Student: The target is arabinose 5-phosphate isomerase KpsF: MIKSIMNSGVVTIKLEDTIKKALDIMNKKKINGTPVVNDERKLVGMLVKADIYRFLMEEGHYDTCPVDWVMTKKVITAKEDESIMEVAKRIRENDIIAIPIENKENKVIGIVSVEDLISYFIEKYQD

The starting antibody Fv, numbered sequentially along each chain, is: VH: QVQLVQSGAEVKKPGASVKVSCKASGYTFTYYDMHWVRQAPGQGLEWMGYIIPGFDFAKYNEKFKGKATMTSDTSASTAYMELSSLRSDDTAVYYCARDARPKPTLVYWGQGTTVTVSS VL: DIVMTQSPSTLSASVGDRVTITCKASQSVIIFVAWYQQKPGKAPKLLISDAKKLQSGVPSRFSGSGSGTEFTLTISSLQPDDFATYFCQQFTKETYTFGQGTKLEIK

This is the structural model for those sequences.
Amino acid sequence: MIKSIMNSGVVTIKLEDTIKKALDIMNKKKINGTPVVNDERKLVGMLVKADIYRFLMEEGHYDTCPVDWVMTKKVITAKEDESIMEVAKRIRENDIIAIPIENKENKVIGIVSVEDLISYFIEKYQD
Amino acid sequence: QVQLVQSGAEVKKPGASVKVSCKASGYTFTYYDMHWVRQAPGQGLEWMGYIIPGFDFAKYNEKFKGKATMTSDTSASTAYMELSSLRSDDTAVYYCARDARPKPTLVYWGQGTTVTVSS
Amino acid sequence: DIVMTQSPSTLSASVGDRVTITCKASQSVIIFVAWYQQKPGKAPKLLISDAKKLQSGVPSRFSGSGSGTEFTLTISSLQPDDFATYFCQQFTKETYTFGQGTKLEIK
Repeated sequence: MIKSIMNSGVVTIKLEDTIKKALDIMNKKKINGTPVVNDERKLVGMLVKADIYRFLMEEGHYDTCPVDWVMTKKVITAKEDESIMEVAKRIRENDIIAIPIENKENKVIGIVSVEDLISYFIEKYQD
Repeated sequence: QVQLVQSGAEVKKPGASVKVSCKASGYTFTYYDMHWVRQAPGQGLEWMGYIIPGFDFAKYNEKFKGKATMTSDTSASTAYMELSSLRSDDTAVYYCARDARPKPTLVYWGQGTTVTVSS
Repeated sequence: DIVMTQSPSTLSASVGDRVTITCKASQSVIIFVAWYQQKPGKAPKLLISDAKKLQSGVPSRFSGSGSGTEFTLTISSLQPDDFATYFCQQFTKETYTFGQGTKLEIK
């Protein structure tokens, strides 16, 4: 089950946070993508560093702007009880590098990256 | 081509409720926020709030909290705005409008739905 | 909430005139102002975003300027199609407030 390999201490951002705050958090935690959630930890978007930098390169865009303006609104997700292979296929089929994991209440409880999947398959076939 | 087609005019009595629909086409409904704007007769525009379709999330102008409820049905590419406990001063034209990512400027508008509240 | 105050409330002008509509914000909105045109019985139309960025398909006789608290919409040579009501809107804060409108009438 995907829950067994996910990063359960997932960093999340709120849509009203500034881009500056989000970048500071992502730099300190050395992450490139993180879920955007509401006060109930329900998903409202996905924030990716590359999109932040792309946004900031345009004139009139500032790091004081809200995360809401930069976050991806179509987010591919998985449930905690889905198989690792099914989630791996979804990541590959949608050309994404990480997927938020939701519980049955649609709260974000973790994240799985391509790196996490690679580590899992390496360990599985090591012997 | 982007289109927002709203439900028809409504005449309601005080105390009733009304639910206005806004059917979107010509774009991926879940990629953009849907805003609601009202215009009372002979008056200016008032921003009511927005939803993020596909998530159970709406942001309201404080003035309309408790009055308006904004929802969506992603399988139908349709946004809804419900007004409760109608009063005569809720008489207005109500517009849906899609933003112009990344910023919340309102680039595509529905035709408007006239809601008339009279005894 | 940030209050957007437009002036004048009504403006009378002739075809070919240069007209200017002003919008003042109660606090700095940086450059985050949009301008809309609305004709009777019709939905508003976005003209300008980010104070001066002309929307695609909008004639070049329309221009915007300003930053901070004061913004202007200018029509360099008024055409018959430009008689309408104009609104500014700020979008820096959670509540995206409109100005009260400026009605541009034929003289």

All structures and binding effects here are computed predictions, not measurements.

What does heavy Ile52Phe do?

Tutor: It is expected to reduce affinity sharply. Ile52, in CDR-H2, rests against target Lys73, and the variant has no reliable pose. The ring may be too bulky for these surroundings.

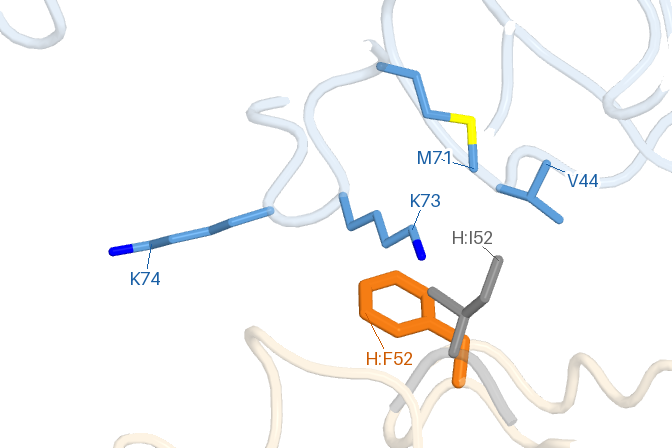
Heavy Ile52Phe, old side chain gray and new orange, with target Val44, Met71, Lys73 and Lys74 in blue. Throughout, dashed lines are the polar contacts of just the one model drawn; some don't hold up in repeat predictions, and the text doesn't count them.

Student: And heavy Tyr31Asp, in CDR-H1?

Tutor: A large loss of affinity is predicted. Tyr31 lies against target Lys74. Aspartate could in principle pair with that lysine, but no dependable complex emerges to show it.

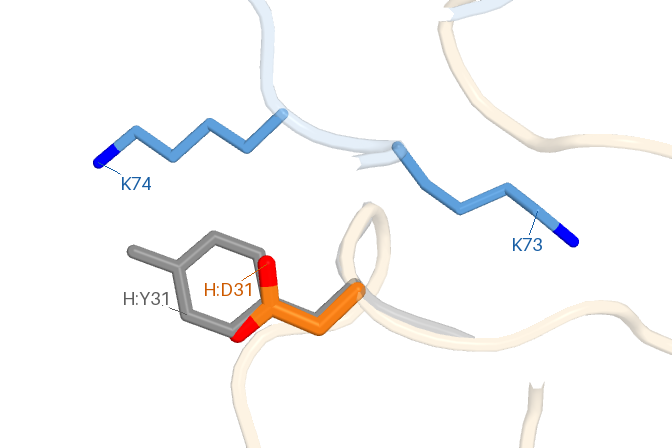
Heavy Tyr31Asp, overlaid on the parent's pose, with target Lys73 and Lys74.

Student: What about light Thr92Leu?

Tutor: It is expected to reduce affinity. This CDR-L3 threonine has no stable target contact and the variant's placement is uncertain, so contacts don't explain the loss.

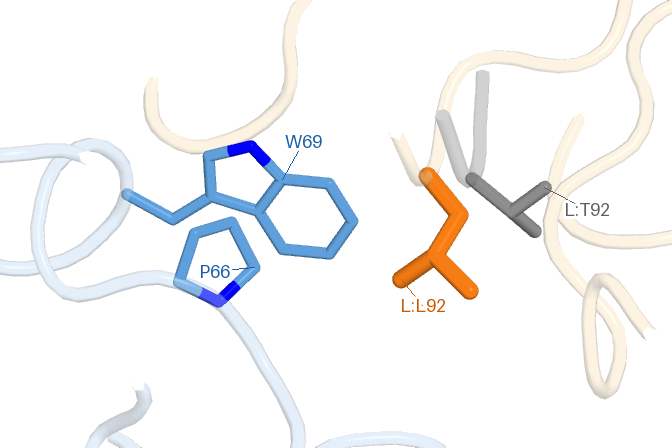
Light Thr92Leu with target Pro66 and Trp69.

Student: How does heavy Asp56Gln + light Ile31Tyr + light Phe91Met fare?

Tutor: Predicted affinity falls steeply. In the parent sequence, heavy Asp56 grazes target Asn38 and Lys42, light Ile31 meets target Gly60 and Tyr62, and light Phe91 touches target Trp69. The variant cannot be placed reliably, and no single change can be blamed.

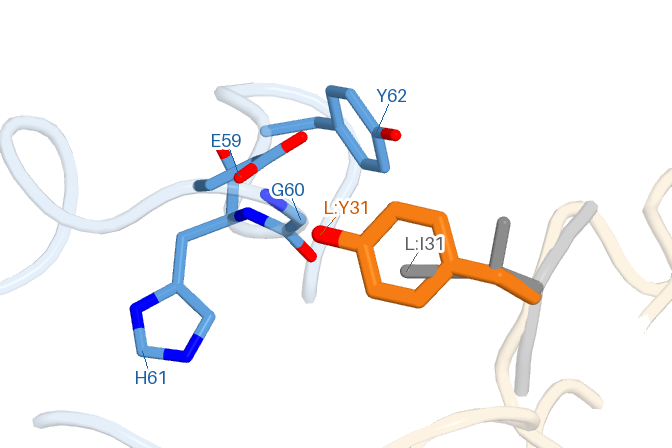
Light Ile31Tyr, overlaid on the parent's pose, with target Glu59, Gly60, His61 and Tyr62.

Student: And light Glu94Met?

Tutor: This is expected to enhance affinity. The CDR-L3 glutamate has no lasting contact, whereas methionine settles against target Leu15, Glu16, Pro66 and Asp68. A flexible, uncharged side chain probably suits this mix of nonpolar and acidic residues better than another acid. This design becomes the parent sequence.

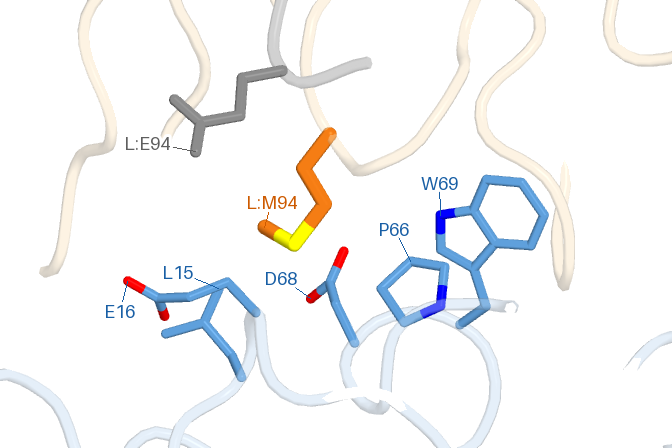
Light Glu94Met with target Leu15, Glu16, Pro66, Asp68 and Trp69.

Student: From there, what about heavy Tyr31Asp + light Phe91Ile + light Met94Val?

Tutor: That design is expected to reduce affinity greatly. It shrinks side chains that touch target Lys74, Trp69 and the Leu15 patch, respectively. Lost packing is plausible, but there is no trustworthy pose to check.

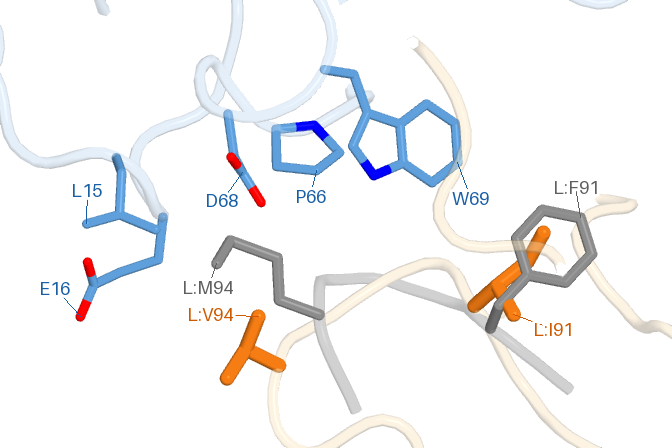
Light Met94Val and Phe91Ile with target Leu15, Glu16, Pro66, Asp68 and Trp69.

Student: What happens with heavy Phe55Tyr?

Tutor: Enhanced affinity is expected. The CDR-H2 ring stays against target Leu43, Val44 and Lys73, and the residue now hydrogen-bonds to the backbone of target Lys73 and Val75, presumably the benefit of its hydroxyl. Nearby, heavy Phe57 leaves target Asn38, while heavy Asp56 gains a backbone hydrogen bond to it, meets target Lys42 and nears the like-charged target Glu40. Tyr55 joins the parent sequence.

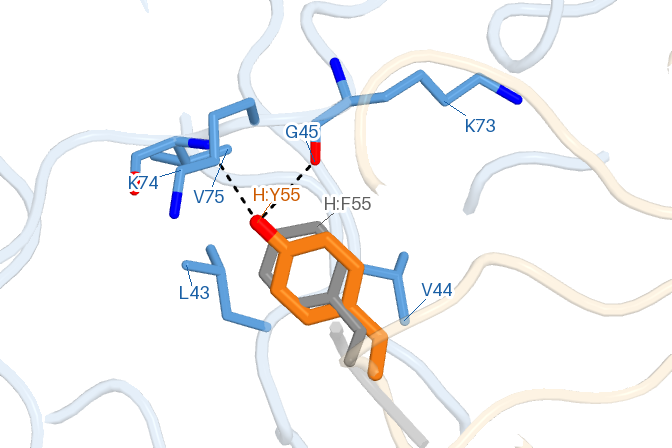
Heavy Phe55Tyr with target Leu43, Val44, Lys73 and Val75.

Student: And heavy Thr30Asp + light Lys52Leu + light Tyr96Thr?

Tutor: Predicted affinity is about unchanged. Heavy Asp30 forms a salt bridge with target Lys74, which threonine only brushes, while light positions 52 and 96 lose faint contacts with target Glu59 and Trp69. The effects may cancel or all be small. The parent sequence stays.

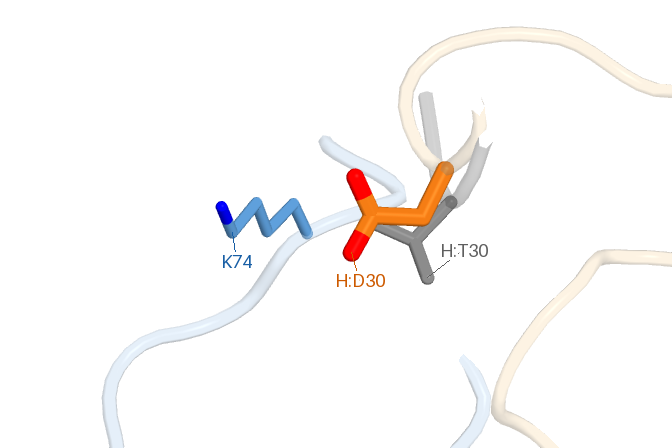
Heavy Thr30Asp with target Lys74.

Student: What does heavy Ile52Phe do in this parent sequence?

Tutor: Again, it is expected to reduce affinity severely. Isoleucine touches target Lys73, and phenylalanine leaves the binding mode unresolved. Both times, heavy positions 50 and 55 carry aromatic rings, which might leave little room for another.

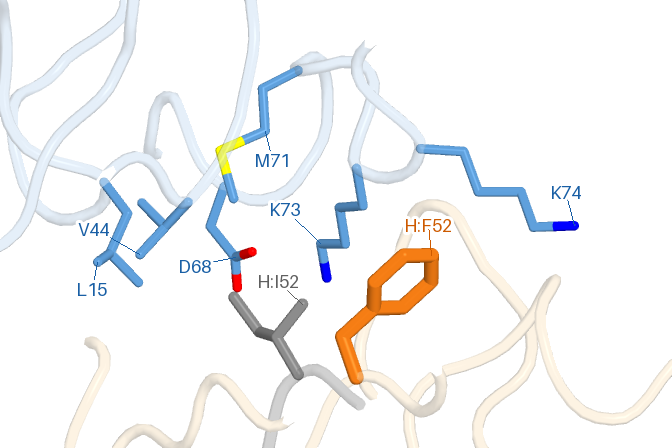
Heavy Ile52Phe with target Val44, Asp68, Met71, Lys73 and Lys74.

Student: And heavy Tyr31Asp here?

Tutor: Much lower affinity is predicted once more. The ring that lies on target Lys74 is gone, and no credible pose shows anything replacing it.

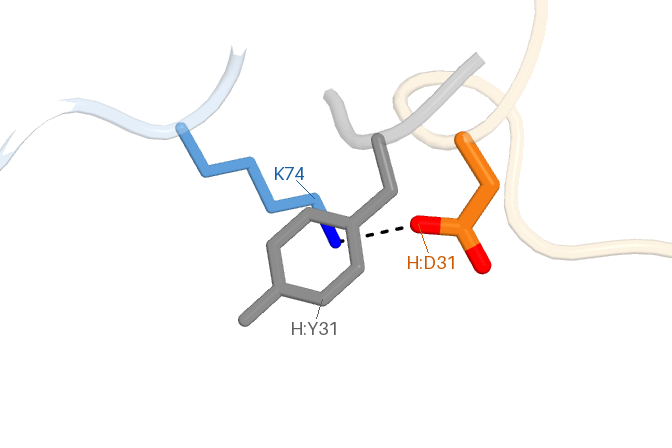
Heavy Tyr31Asp with target Lys74.

Student: How about heavy Phe57Leu + heavy Pro102Met + light Phe32His?

Tutor: Together they are expected to reduce affinity greatly. Heavy Phe57 contacts target Leu15 and Val44, heavy Pro102 meets the target's Phe55, and light Phe32 sits against target Tyr62, Cys65 and Trp69. Disturbing these largely nonpolar contacts may be costly, though the variant's pose is too uncertain to tell.

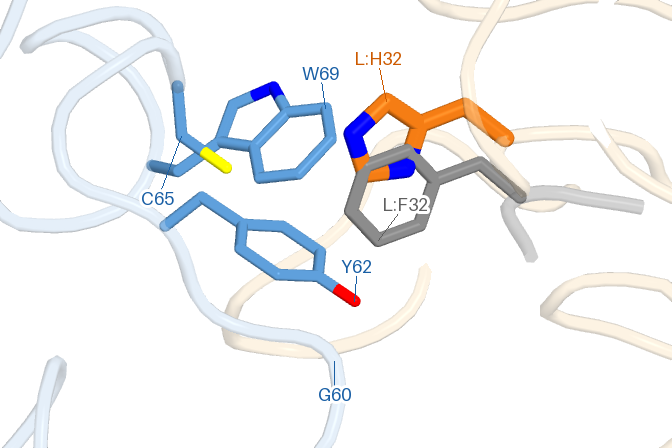
Light Phe32His with target Gly60, Tyr62, Cys65 and Trp69.

Student: What does heavy Tyr55Thr do?

Tutor: It is expected to leave affinity about the same. Threonine keeps only the contact with target Val44, losing the backbone hydrogen bonds, so these seem dispensable. Heavy Asp56 loses its bond to target Asn38 but also escapes target Glu40, which may compensate. The parent sequence keeps Tyr55.

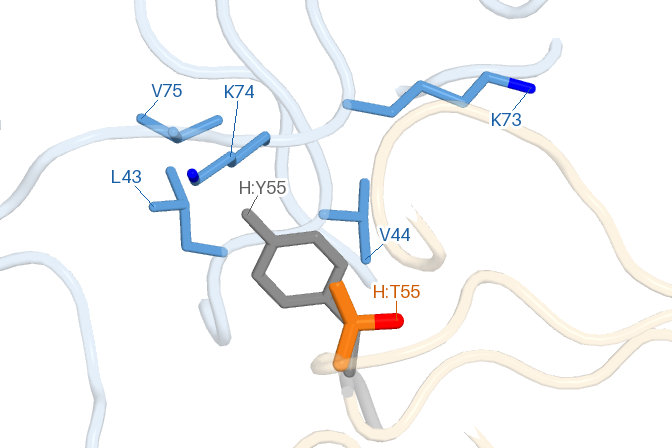
Heavy Tyr55Thr with target Leu43, Val44, Lys73 and Val75.

Student: And heavy Tyr31Asp + heavy Asp56Gly + light Thr92Leu?

Tutor: This combination is expected to enhance affinity, and becomes the parent sequence. Heavy Asp31 now forms a salt bridge with target Lys74, which also hydrogen-bonds to heavy Thr30. Heavy Gly56 gives up interactions with target Asn38 and Lys42 but removes an acid beside target Glu40. Light Leu92 skims target Thr64, Cys65, Pro66 and Trp69. Elsewhere, heavy Pro102 shifts from target Phe55 to Trp69, and heavy Tyr55 and Lys103 lose bonds to the target backbone.

Asp31 and Leu92 each lower predicted affinity alone in earlier parents. Glycine's flexibility might let the interface accommodate them, but no design isolates it.

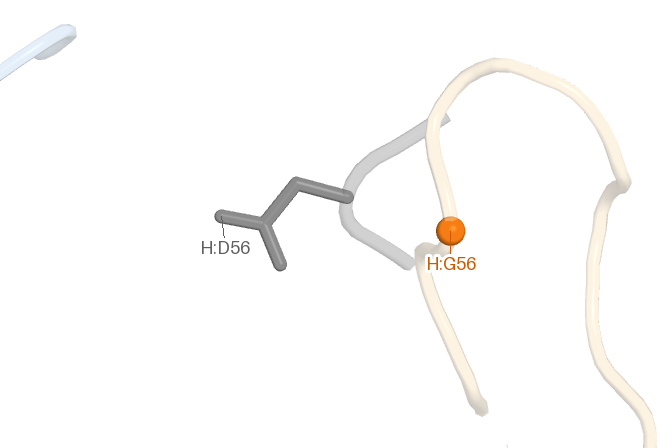
Heavy Asp56Gly, with the old binder overlaid on the new pose.

Student: What about heavy Asp31Thr + heavy Phe57Thr + light Phe32Tyr?

Tutor: A large reduction in affinity is expected. Target Lys74 loses its salt bridge to heavy Asp31 and its bond to heavy Thr30. Heavy Thr57 still touches target Val44 and bonds to the backbone of target Leu43. Light Tyr32 bonds to the backbone of target Gly60, but both it and light Ile31 leave target Tyr62. The new polar contacts apparently cannot repay those losses.

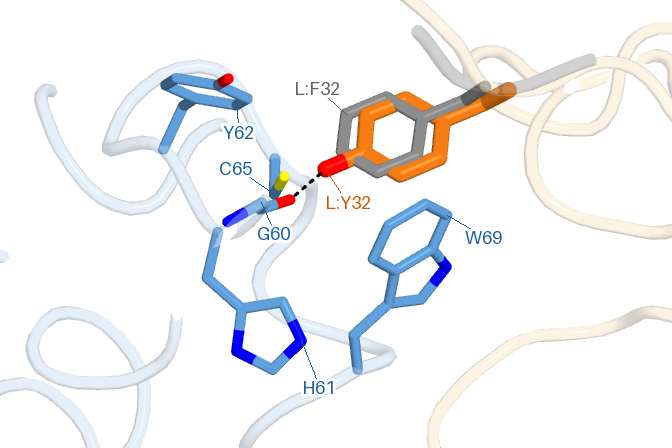
Light Phe32Tyr with target Gly60, Tyr62, Cys65 and Trp69.

Student: And heavy Lys59Gly?

Tutor: It is expected to reduce affinity. A salt bridge to target Glu16 disappears, and light Met94 loses touch with target Leu15, suggesting that the lysine helps seat this region.

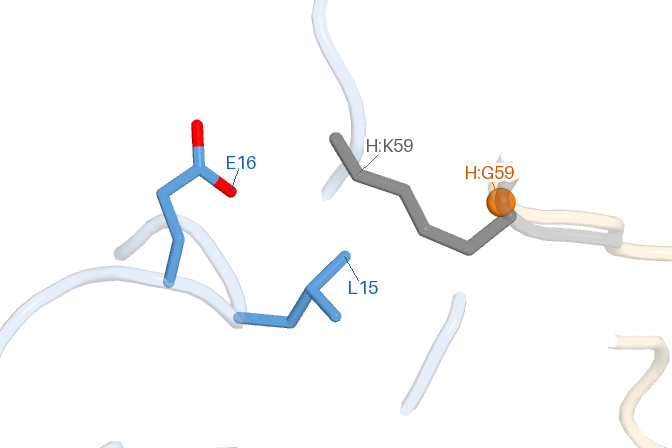
Heavy Lys59Gly with target Leu15 and Glu16.

Student: How does heavy Tyr50Phe + heavy Ile52Phe + heavy Tyr55Thr fare?

Tutor: These changes are expected to enhance affinity, and all are kept. Phe52 spans target Lys73 and Lys74, where isoleucine reaches only Lys73. Phe50 gives up a hydrogen bond to target Asp68, and Thr55 leaves target Leu43 and Val44, just grazing Lys73. Since Phe52 alone sharply lowers predicted affinity, smaller neighbours may be making room for its ring along the lysines' hydrocarbon stems. The parent sequence also differs, so no single change earns the credit.

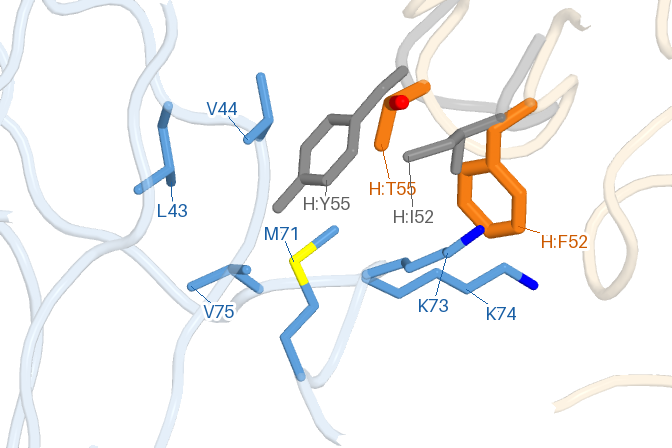
Heavy Tyr55Thr and Ile52Phe with target Leu43, Val44, Lys73 and Lys74.

Student: Which design is best overall?

Tutor: That last one, with a confidently modelled interface and predicted affinity far above the start. It carries heavy Tyr31Asp + Tyr50Phe + Ile52Phe + Phe55Thr + Asp56Gly and light Thr92Leu + Glu94Met.

Its sequence is: VH: QVQLVQSGAEVKKPGASVKVSCKASGYTFTDYDMHWVRQAPGQGLEWMGFIFPGTGFAKYNEKFKGKATMTSDTSASTAYMELSSLRSDDTAVYYCARDARPKPTLVYWGQGTTVTVSS VL: DIVMTQSPSTLSASVGDRVTITCKASQSVIIFVAWYQQKPGKAPKLLISDAKKLQSGVPSRFSGSGSGTEFTLTISSLQPDDFATYFCQQFLKMTYTFGQGTKLEIK

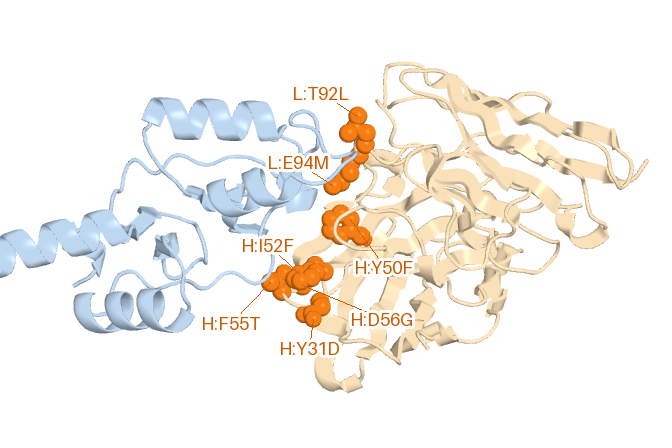
The final complex, target pale blue and binder pale orange, with side chains that differ from the start as orange spheres.

Student: What does this target want from a binder?

Tutor: The predictions favor nonpolar cover for target Tyr62 and Trp69, supplied by light Ile30, Ile31, Phe32 and Phe91 and heavy Pro102 and Pro104, with heavy Lys103 also lying against Trp69. For target Lys73 and Lys74, they favor acids at heavy 33 and 31, a hydrogen-bonding side chain at heavy 30 and a ring at heavy 52. Near target Leu15 and Glu16, they favor light Met94 and heavy Phe57 and Lys59.

They disfavor glutamate at light 94, glycine at heavy 59, and the combinations that replace light Phe32 or Phe91. Context matters too: heavy Asp31 is favored only alongside heavy Gly56 and light Leu92, and heavy Phe52 only alongside heavy Phe50 and Thr55, so the predictions argue against introducing either alone.